The target is a thioredoxin family protein from Pseudomonadota: MQPNIVSRDEWLDARKALLAKEREVTHLRDEVAAQRRALPWVKVETPYVFQSTSGPVTLADLFDGRSQLLVQHFMLTPGKDHICPGCSLMADHVPGASMHFKNADLSFVAISRAPIEQIEAARARMGWDFPWVSSGGTSFNYDFGVSFTPEQIAEGKPLYNFGTTGYLDEDVHGTSVFAKDAAGDVFHTYSTYARGDEAFIGAFSFLDLVPKGRNEEGTMSWVRLHDEYEDAGPKGDDCCG

The starting design is a 75-residue minibinder: SREELVEEVLKALRRYIDEEQREELKRELDELLENGEFKDEEEFKLGLEKVIYEFRKKHGLDNQDWPFFVTMILD

The predicted pose of the binder on its target:
Amino acid sequence: MQPNIVSRDEWLDARKALLAKEREVTHLRDEVAAQRRALPWVKVETPYVFQSTSGPVTLADLFDGRSQLLVQHFMLTPGKDHICPGCSLMADHVPGASMHFKNADLSFVAISRAPIEQIEAARARMGWDFPWVSSGGTSFNYDFGVSFTPEQIAEGKPLYNFGTTGYLDEDVHGTSVFAKDAAGDVFHTYSTYARGDEAFIGAFSFLDLVPKGRNEEGTMSWVRLHDEYEDAGPKGDDCCG
Amino acid sequence: SREELVEEVLKALRRYIDEEQREELKRELDELLENGEFKDEEEFKLGLEKVIYEFRKKHGLDNQDWPFFVTMILD
């Protein structure tokens, strides 16, 4: 599609009309953020124990001396040699922001059902330095709506994303937020799933400003692990014949 | 619209399936559009999810990360 080329004054008129809409979005975003902060909390009664490279850790331990915890439910299924590209895209934004999070009293952790050995292989490949622990053998992923039993999948009930989506695999993605009080009690404050996770994909914020946008034929059809983009170097499918 | 969701699914899944599989999935999704009876859009989305799920199982595509992309389309 060829762009419409105009005078500076004509551009200013069009740009100012868009600014009015952008301000509506800003106001609505502020309102939603206030409602999110006003959500009630649910005390976490289950004594989850995760596996880390340093041995077992509790949900409370993951706060690492801070009062707020953001958990990425990273899709990594036991025994499957596949790293979720969407989860990977989101996770790529964490290392550069981690000191800003810590200064604001927030700790980040990724949690996956895969065994800790499988997690550490993925970490080594991707070069991520954030904490990442295994929920394998616990009910954690199921309790926070990102894993489903074979029975649940076979029934086809819409269980994911607050009961709006069904027919998914064993593991799906999401984000959960917890708070810890002075007594050491842990509370669940917020979860989001599906497109709610777009908020954590900073690359989309940049792409949505430029003329080609996300430059995709289908939703996220271009997304790969950051070491798999063919522009980075030699390709594995070079013809020898 | 329902047709737009179907088209978006087919576009997002292009790299995971070959041309014959894509034509098969398109036929199944077109049949859903033509013959499915749904009381509302949520019920349609569940029907769409069921077709996609059964297609994946039939072709042994369980080792791919479709759920992430499909959830981003249907939400």
């Amino acid at each position: 599609m060829q762009p419409n080329i105009v005078s500076r004054d004509e551009w200013l008129d069009a740009r100012k009309a868009l600014l009015a809409k952008e301000r509506e979005v800003t106001h609505l975003r502020d309102e939603v953020a206030a409602q999110r902060r006003a959500l009630p909390w649910v005390k976490v009664e289950t004594p989850y124990v995760f596996q880390s490279t340093s041995g077992p850790v509790t949900l409370a331990d993951l706060f690492d001396g801070r009062s707020q915890l953001l958990v990425q439910h990273f899709m990594l299924t036991p025994g499957k040699d596949h790293i979720c590209p969407g989860c990977s895209l989101m996770a790529d934004h964490v290392p550069g922001a981690s000191m800003h999070f810590k200064n604001a009293d927030l700790s980040f952790v990724a949690i996956s059902r895969a065994p800790i050995e499988q997690i550490e292989a993925a970490r080594a490949r991707m070069g991520w330095d954030f904490p990442w622990v295994s929920s394998g053998g616990t009910s954690f992923n199921y309790d926070f709506g990102v894993s489903f039993t074979p029975e649940q999948i076979a029934e086809g009930k819409p269980l994911y994303n607050f009961g709006t989506t069904g027919y998914l695999d064993e593991d799906v993605h999401g984000t959960s937020v917890f708070a810890k009080d002075a007594a050491g009690d842990v509370f669940h404050t917020y979860s989001t799933y599906a497109r709610g996770d777009e908020a954590f994909i900073g690359a989309f914020s940049f792409l949505d400003l430029v003329p080609k946008g996300r430059n995709e034929e289908g939703t996220m059809s271009w997304v790969r692990l950051h070491d798999e983009y063919e522009d980075a170097g030699p390709k594995g499918d070079d013809c020898c014949g | 619209s329902r047709e737009e969701l179907v088209e978006e699914v087919l576009k997002a899944l292009r790299r995971y399936i070959d041309e014959e599989q894509r034509e098969e999935l398109k036929r199944e999704l077109d049949e859903l559009l033509e013959n499915g009876e749904f009381k509302d859009e949520e019920e349609f989305k569940l029907g769409l999810e069921k077709v996609i799920y059964e297609f994946r199982k039939k072709h042994g595509l369980d080792n791919q990360d479709w759920p992430f992309f499909v959830t981003m389309i249907l939400d």

The site is formed largely by loops. The binder's fourth helix sets Phe68 against target Met75, Cys84, Cys87 and His173, and Met72 against target Ala194 and Met220. Its third helix lies along the target loop carrying Tyr167 and Asp169, while its first meets the stretch around target Thr219. All structures and outcomes here are computed predictions, not measurements.

## Step 1: Asp75 to His

The binder's terminal Asp75 hydrogen-bonds to target Asn161 and the backbone of Arg195. The binder bearing His here is predicted to engage the target less tightly than the starting design, which remains the incumbent, the best design so far.

His75 trades those bonds for one to target Thr165, and binder Met72 loses contact with target Ala194. The small carboxylate probably anchors the chain's end better.

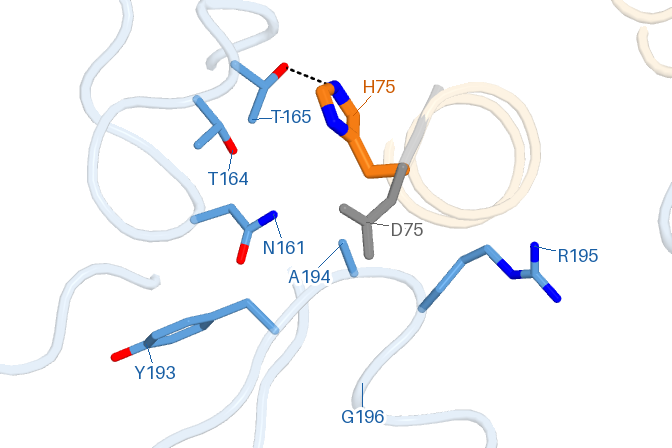
Asp75 to His near target Asn161, Thr165 and Arg195, with the old side chain gray, the new one orange and target residues blue. Dashes in these pictures mark polar contacts in a single prediction; the description keeps to bonds found in a majority of the models.

## Step 2: Glu49 to Ala

Glu49, in the binder's third helix, rests against target Gly166 and Tyr167 and hydrogen-bonds to the glycine's backbone. Ala is predicted to be beneficial for binding relative to the incumbent, and is carried forward.

Ala49 touches only Gly166, but binder Ile52, Tyr53 and Val70 now reach target Leu168. A small, helix-favoring residue may let the loop settle against these neighbors, repaying the lost hydrogen bond.

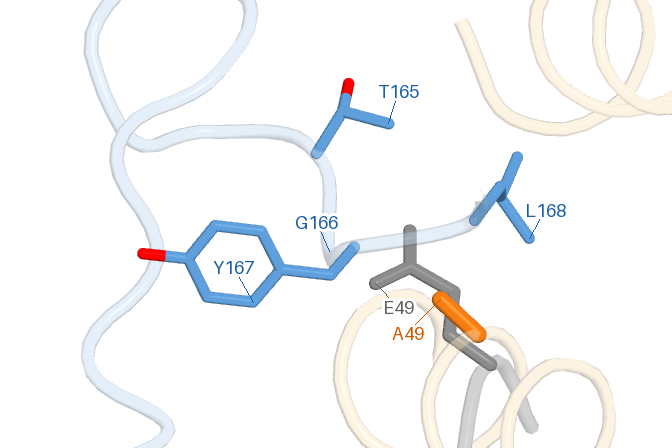
Glu49 to Ala beside target Gly166, Tyr167 and Leu168.

## Step 3: Ala49 to Pro

Binder Ala49 sits against target Gly166. With Pro in its place, the modelled interface is plausibly less stable, so Ala stays.

Pro49 adds contact with target Tyr167, but binder Ile52 and Tyr53 let go of target Leu168. Proline lacks the backbone NH that helices use for hydrogen bonding, and may distort this one.

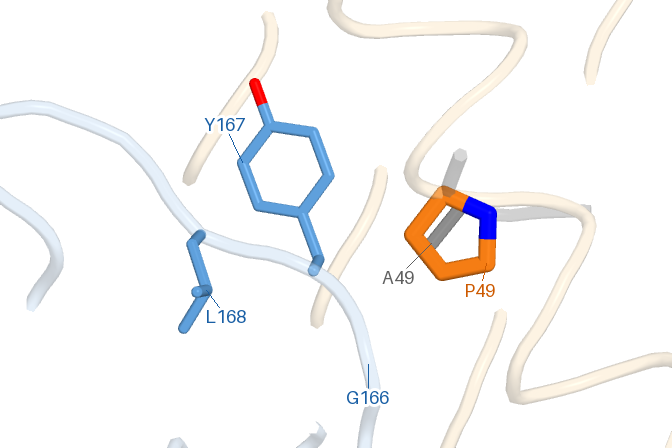
Ala49 to Pro beside target Gly166, Tyr167 and Leu168.

## Step 4: Ala12 to Arg and Arg56 to Lys

In the binder's first helix, Ala12 grazes target Gly218 and Thr219. In its third, Arg56 forms a salt bridge with target Asp169 and a hydrogen bond to the Leu168 backbone. Predicted binding after both mutations is much weaker, and the incumbent stands.

Arg12 bonds to the target backbone at Thr219 and Met220, while binder Arg15 loses its hold on target Val223 and Arg224. Lys56 retains only the salt bridge. Crowding at position 12 or shorter reach at 56 could be responsible.

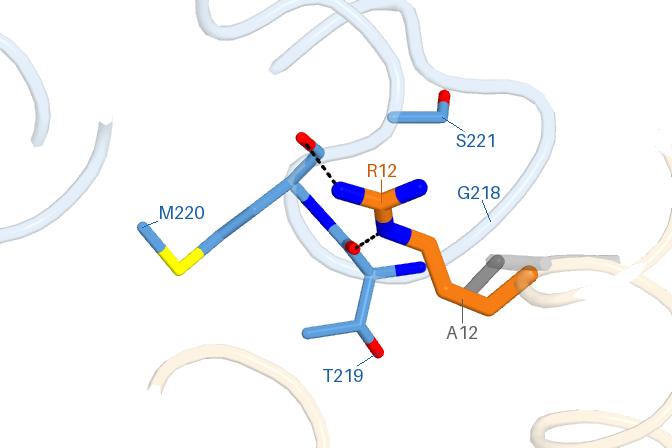
Ala12 to Arg near target Gly218, Thr219, Met220 and Ser221.

## Step 5: Glu42 to Leu and Leu74 to Met

Binder Glu42, in the third helix, brushes target Thr164; Leu74, in the fourth, has no consistent partner. Given these mutations, the model would expect essentially unaltered binding, and neither is kept.

Leu42 meets target Pro158, Thr164 and Thr165, and Met74 skims the same loop. Packing lost by binder Leu46 and Tyr53 may offset these gains.

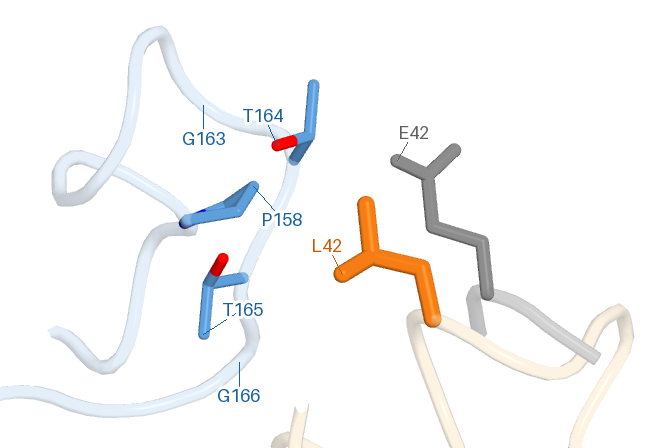
Glu42 to Leu near target Pro158, Thr164 and Thr165.

## Step 6: Glu8 to Asp and Thr71 to Ala

Glu8, in the binder's first helix, hydrogen-bonds to target Thr219. Thr71, in the fourth, lies against target Tyr160 and Ala194 and hydrogen-bonds to His173. The binder bearing both mutations is predicted to engage the target more tightly, and becomes the incumbent.

Asp8 preserves the Thr219 bonds, Ala71 makes only glancing contacts, and binder Asn63 picks up target His82. Less bulk may help the helices seat, though neither mutation can be credited alone.

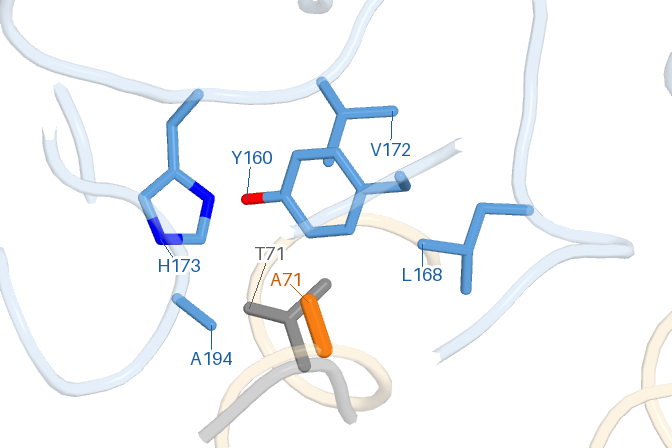
Thr71 to Ala among target Tyr160, His173 and Ala194.

## Step 7: Met72 to Lys

Binder Met72 nestles among target His173, Ala194, Arg195, Glu198 and Met220. The prediction is that Lys is likely detrimental to binding, so Met remains.

Lys72 keeps most of these contacts and bonds to the Ala194 backbone, but binder Asn63 and Gln64 lose interactions with target His82. Partly burying a charge probably costs more than the new bond returns.

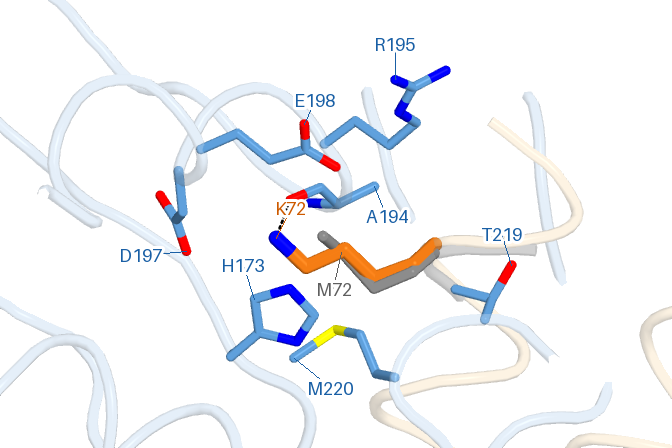
Met72 to Lys among target His173, Ala194, Glu198 and Met220.

## Step 8: Tyr53 to Met

Tyr53, in the binder's third helix, leans on target Ile153, Ala154 and Tyr167. The modelled interface after mutation to Met is plausibly as stable as before, and the incumbent is retained.

Met53 still reaches Ile153 and Tyr167, suggesting that a long nonpolar chain can stand in for the ring.

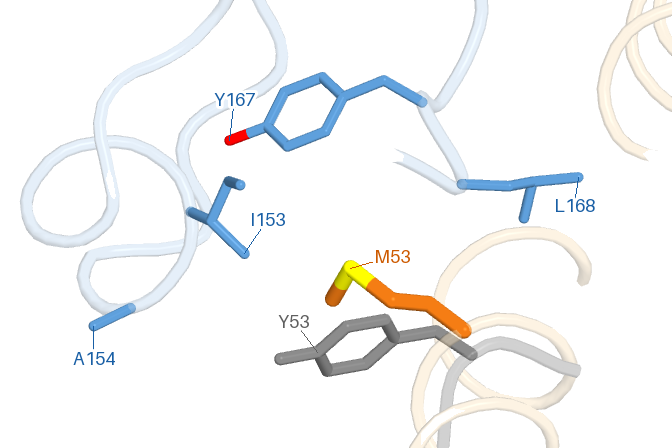
Tyr53 to Met near target Ile153, Ala154 and Tyr167.

## Step 9: Met72 to Arg

Binder Met72, whose target neighbors include Met220 and the acidic Glu198, now becomes Arg. Computed binding is weaker than the incumbent's, and the mutation is dropped.

Arg72 forms a salt bridge with Glu198 and bonds to the backbone of target Ala194, but leaves target His173. The same His82 interactions disappear as with Lys. This spot seems to prefer an uncharged side chain even when an opposite charge is within reach.

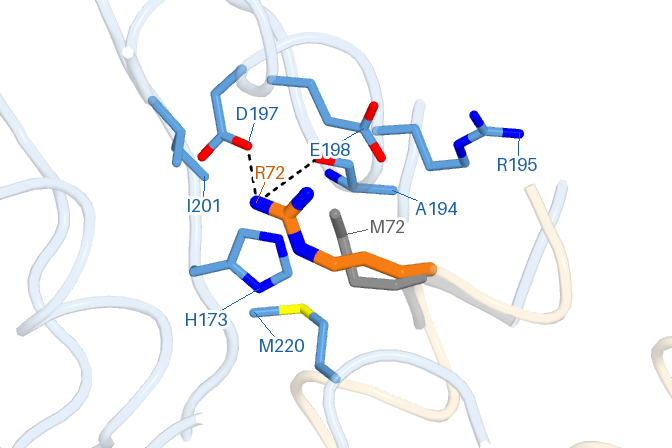
Met72 to Arg among target Ala194, Glu198 and Met220.

## Step 10: Arg56 to Gln and Ile73 to Val

Binder Arg56 pairs with target Asp169 but also lies near the positive Lys80. Ile73, in the binder's fourth helix, touches target Thr219. Given both mutations, the model would expect diminished binding, so neither is adopted.

Gln56 hydrogen-bonds to target Tyr167 instead, while Val73 keeps the Thr219 contact. The missing salt bridge is the likelier cause, although the smaller Val may contribute.

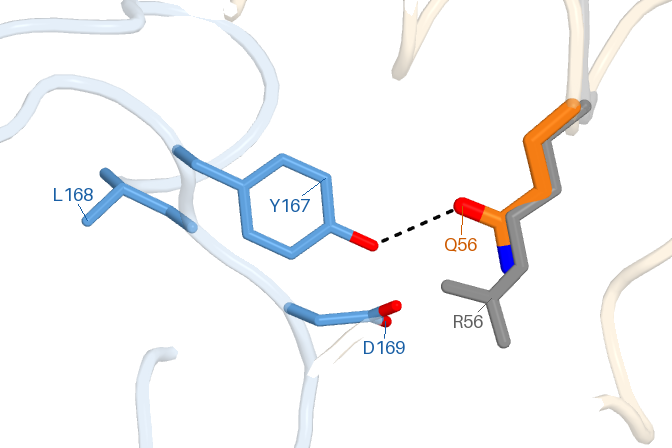
Arg56 to Gln near target Tyr167, Leu168 and Asp169.

## Step 11: Lys45 to Arg

Lys45, in the binder's third helix, makes no lasting target contact. The binder bearing Arg is predicted to engage the target about as tightly as the incumbent, which stays.

Arg45 finds no partner either, as might be expected of a charge-preserving swap away from the interface.

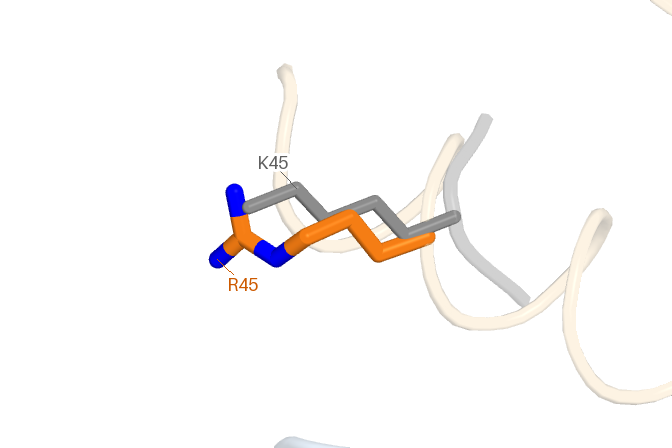
Lys45 to Arg, with no target residue near enough to draw.

## Step 12: Tyr53 to Val and Phe68 to Leu

Binder Tyr53 covers target Ile153, Ala154 and Tyr167, while Phe68 fits among target Met75, Cys84, Gly86, Cys87, His173 and Met220. The pair of mutations is predicted to be strongly detrimental to binding and is discarded.

Val53 holds only Tyr167, and Leu68 falls short of Cys87. Both patches are probably underfilled. The earlier tolerance of Met53 does not pin the loss on Leu68, since Val is shorter and less suited to helices.

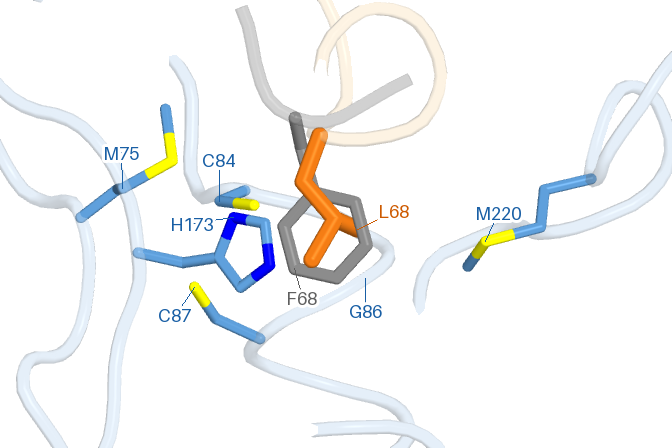
Phe68 to Leu among target Met75, Cys84, Cys87, His173 and Met220.

## Step 13: Gln64 to Pro

Gln64 begins the binder's fourth helix, touching target Met75 and Cys84 and hydrogen-bonding to Thr77 and His82. With Pro, the computed interface is plausibly as stable as before; the incumbent is unchanged.

Pro64 merely rests against His82, so the contacts do not explain the tie. Proline's good fit at the start of a helix may compensate.

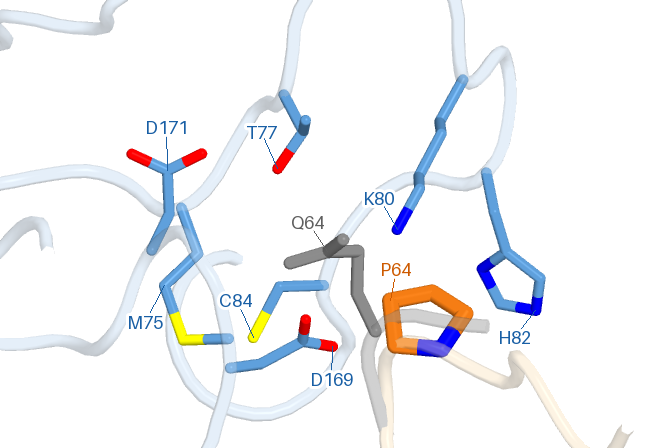
Gln64 to Pro near target Met75, Thr77, His82 and Cys84.

## Step 14: Arg15 to Met and Asp65 to Glu

Arg15, in the binder's first helix, bonds to the backbone of target Val223 and lies against the like-charged Arg224. Asp65, in the fourth, bonds to target His82 and touches Pro85. Predicted binding after these mutations is weaker, and both are set aside.

Glu65 keeps the same partners, whereas Met15 retains only Arg224. The lost backbone bond may matter more than any relief from repulsion, though the two mutations are not tested separately.

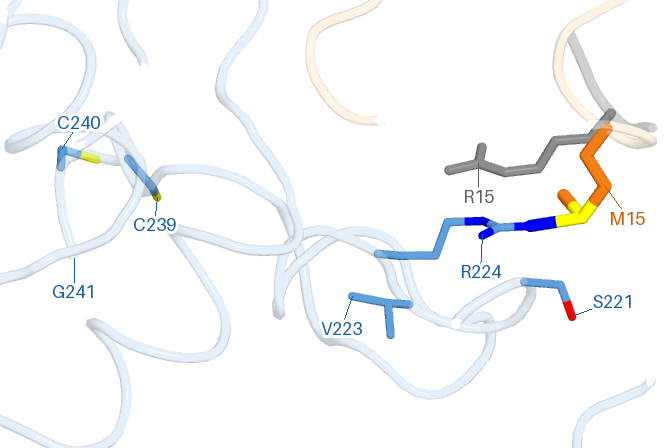
Arg15 to Met near target Ser221, Val223 and Arg224.

## Step 15: Arg15 to Tyr and Asp65 to Tyr

Binder Arg15 and Asp65, bonded respectively to target Val223 and His82, both become Tyr. The model would expect diminished binding, so the incumbent holds.

Tyr65 spreads across target Met75 and His82 through Pro85, but Tyr15 only skims target Ser221 and Arg224. Losing the Val223 bond again is a plausible cause, although bulk at position 65 could also hurt.

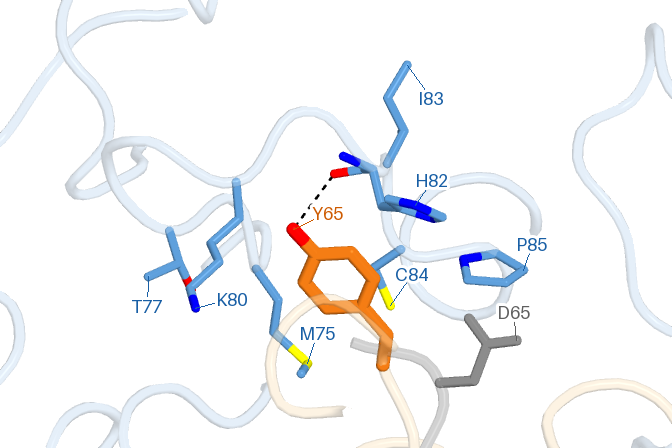
Asp65 to Tyr near target Met75, His82, Ile83, Cys84 and Pro85.

## The resulting design

The best design carries Glu8 to Asp, Glu49 to Ala and Thr71 to Ala: SREELVEDVLKALRRYIDEEQREELKRELDELLENGEFKDEEEFKLGLAKVIYEFRKKHGLDNQDWPFFVAMILD

It is predicted to bind far better than the starting design, and its interface is modelled with confidence.

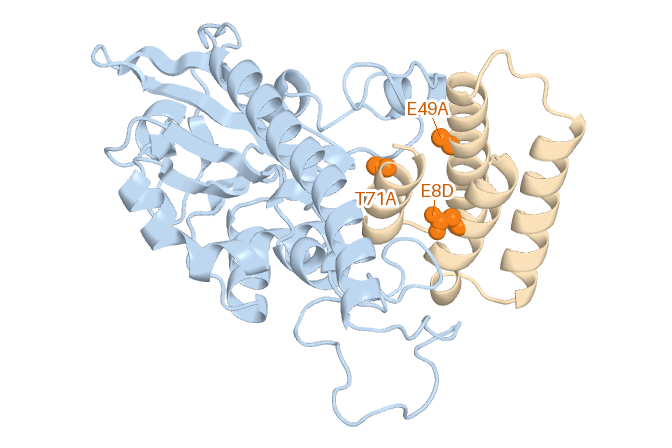
The final complex, with the target pale blue, the binder pale orange and side chains that differ from the start as orange spheres.

The predictions favor a binder with a nonpolar center, formed by Phe68 and Met72, and a sizable side chain such as Tyr or Met at 53. Around these they favor polar anchors: Asp75 for target Asn161 and Arg195, an acidic residue at 8 for target Thr219 and, judging from paired mutations, Arg56 for target Asp169 and Arg15 for the target backbone at Val223. Ala is favored at binder position 49 and, alongside Asp8, at 71, even at the price of hydrogen bonds.

The predictions argue against a positive charge at binder position 72, Pro at 49 and His at 75. More tentatively, because these changes come only in pairs, they disfavor bulk at 12 and shorter side chains at 53 and 68.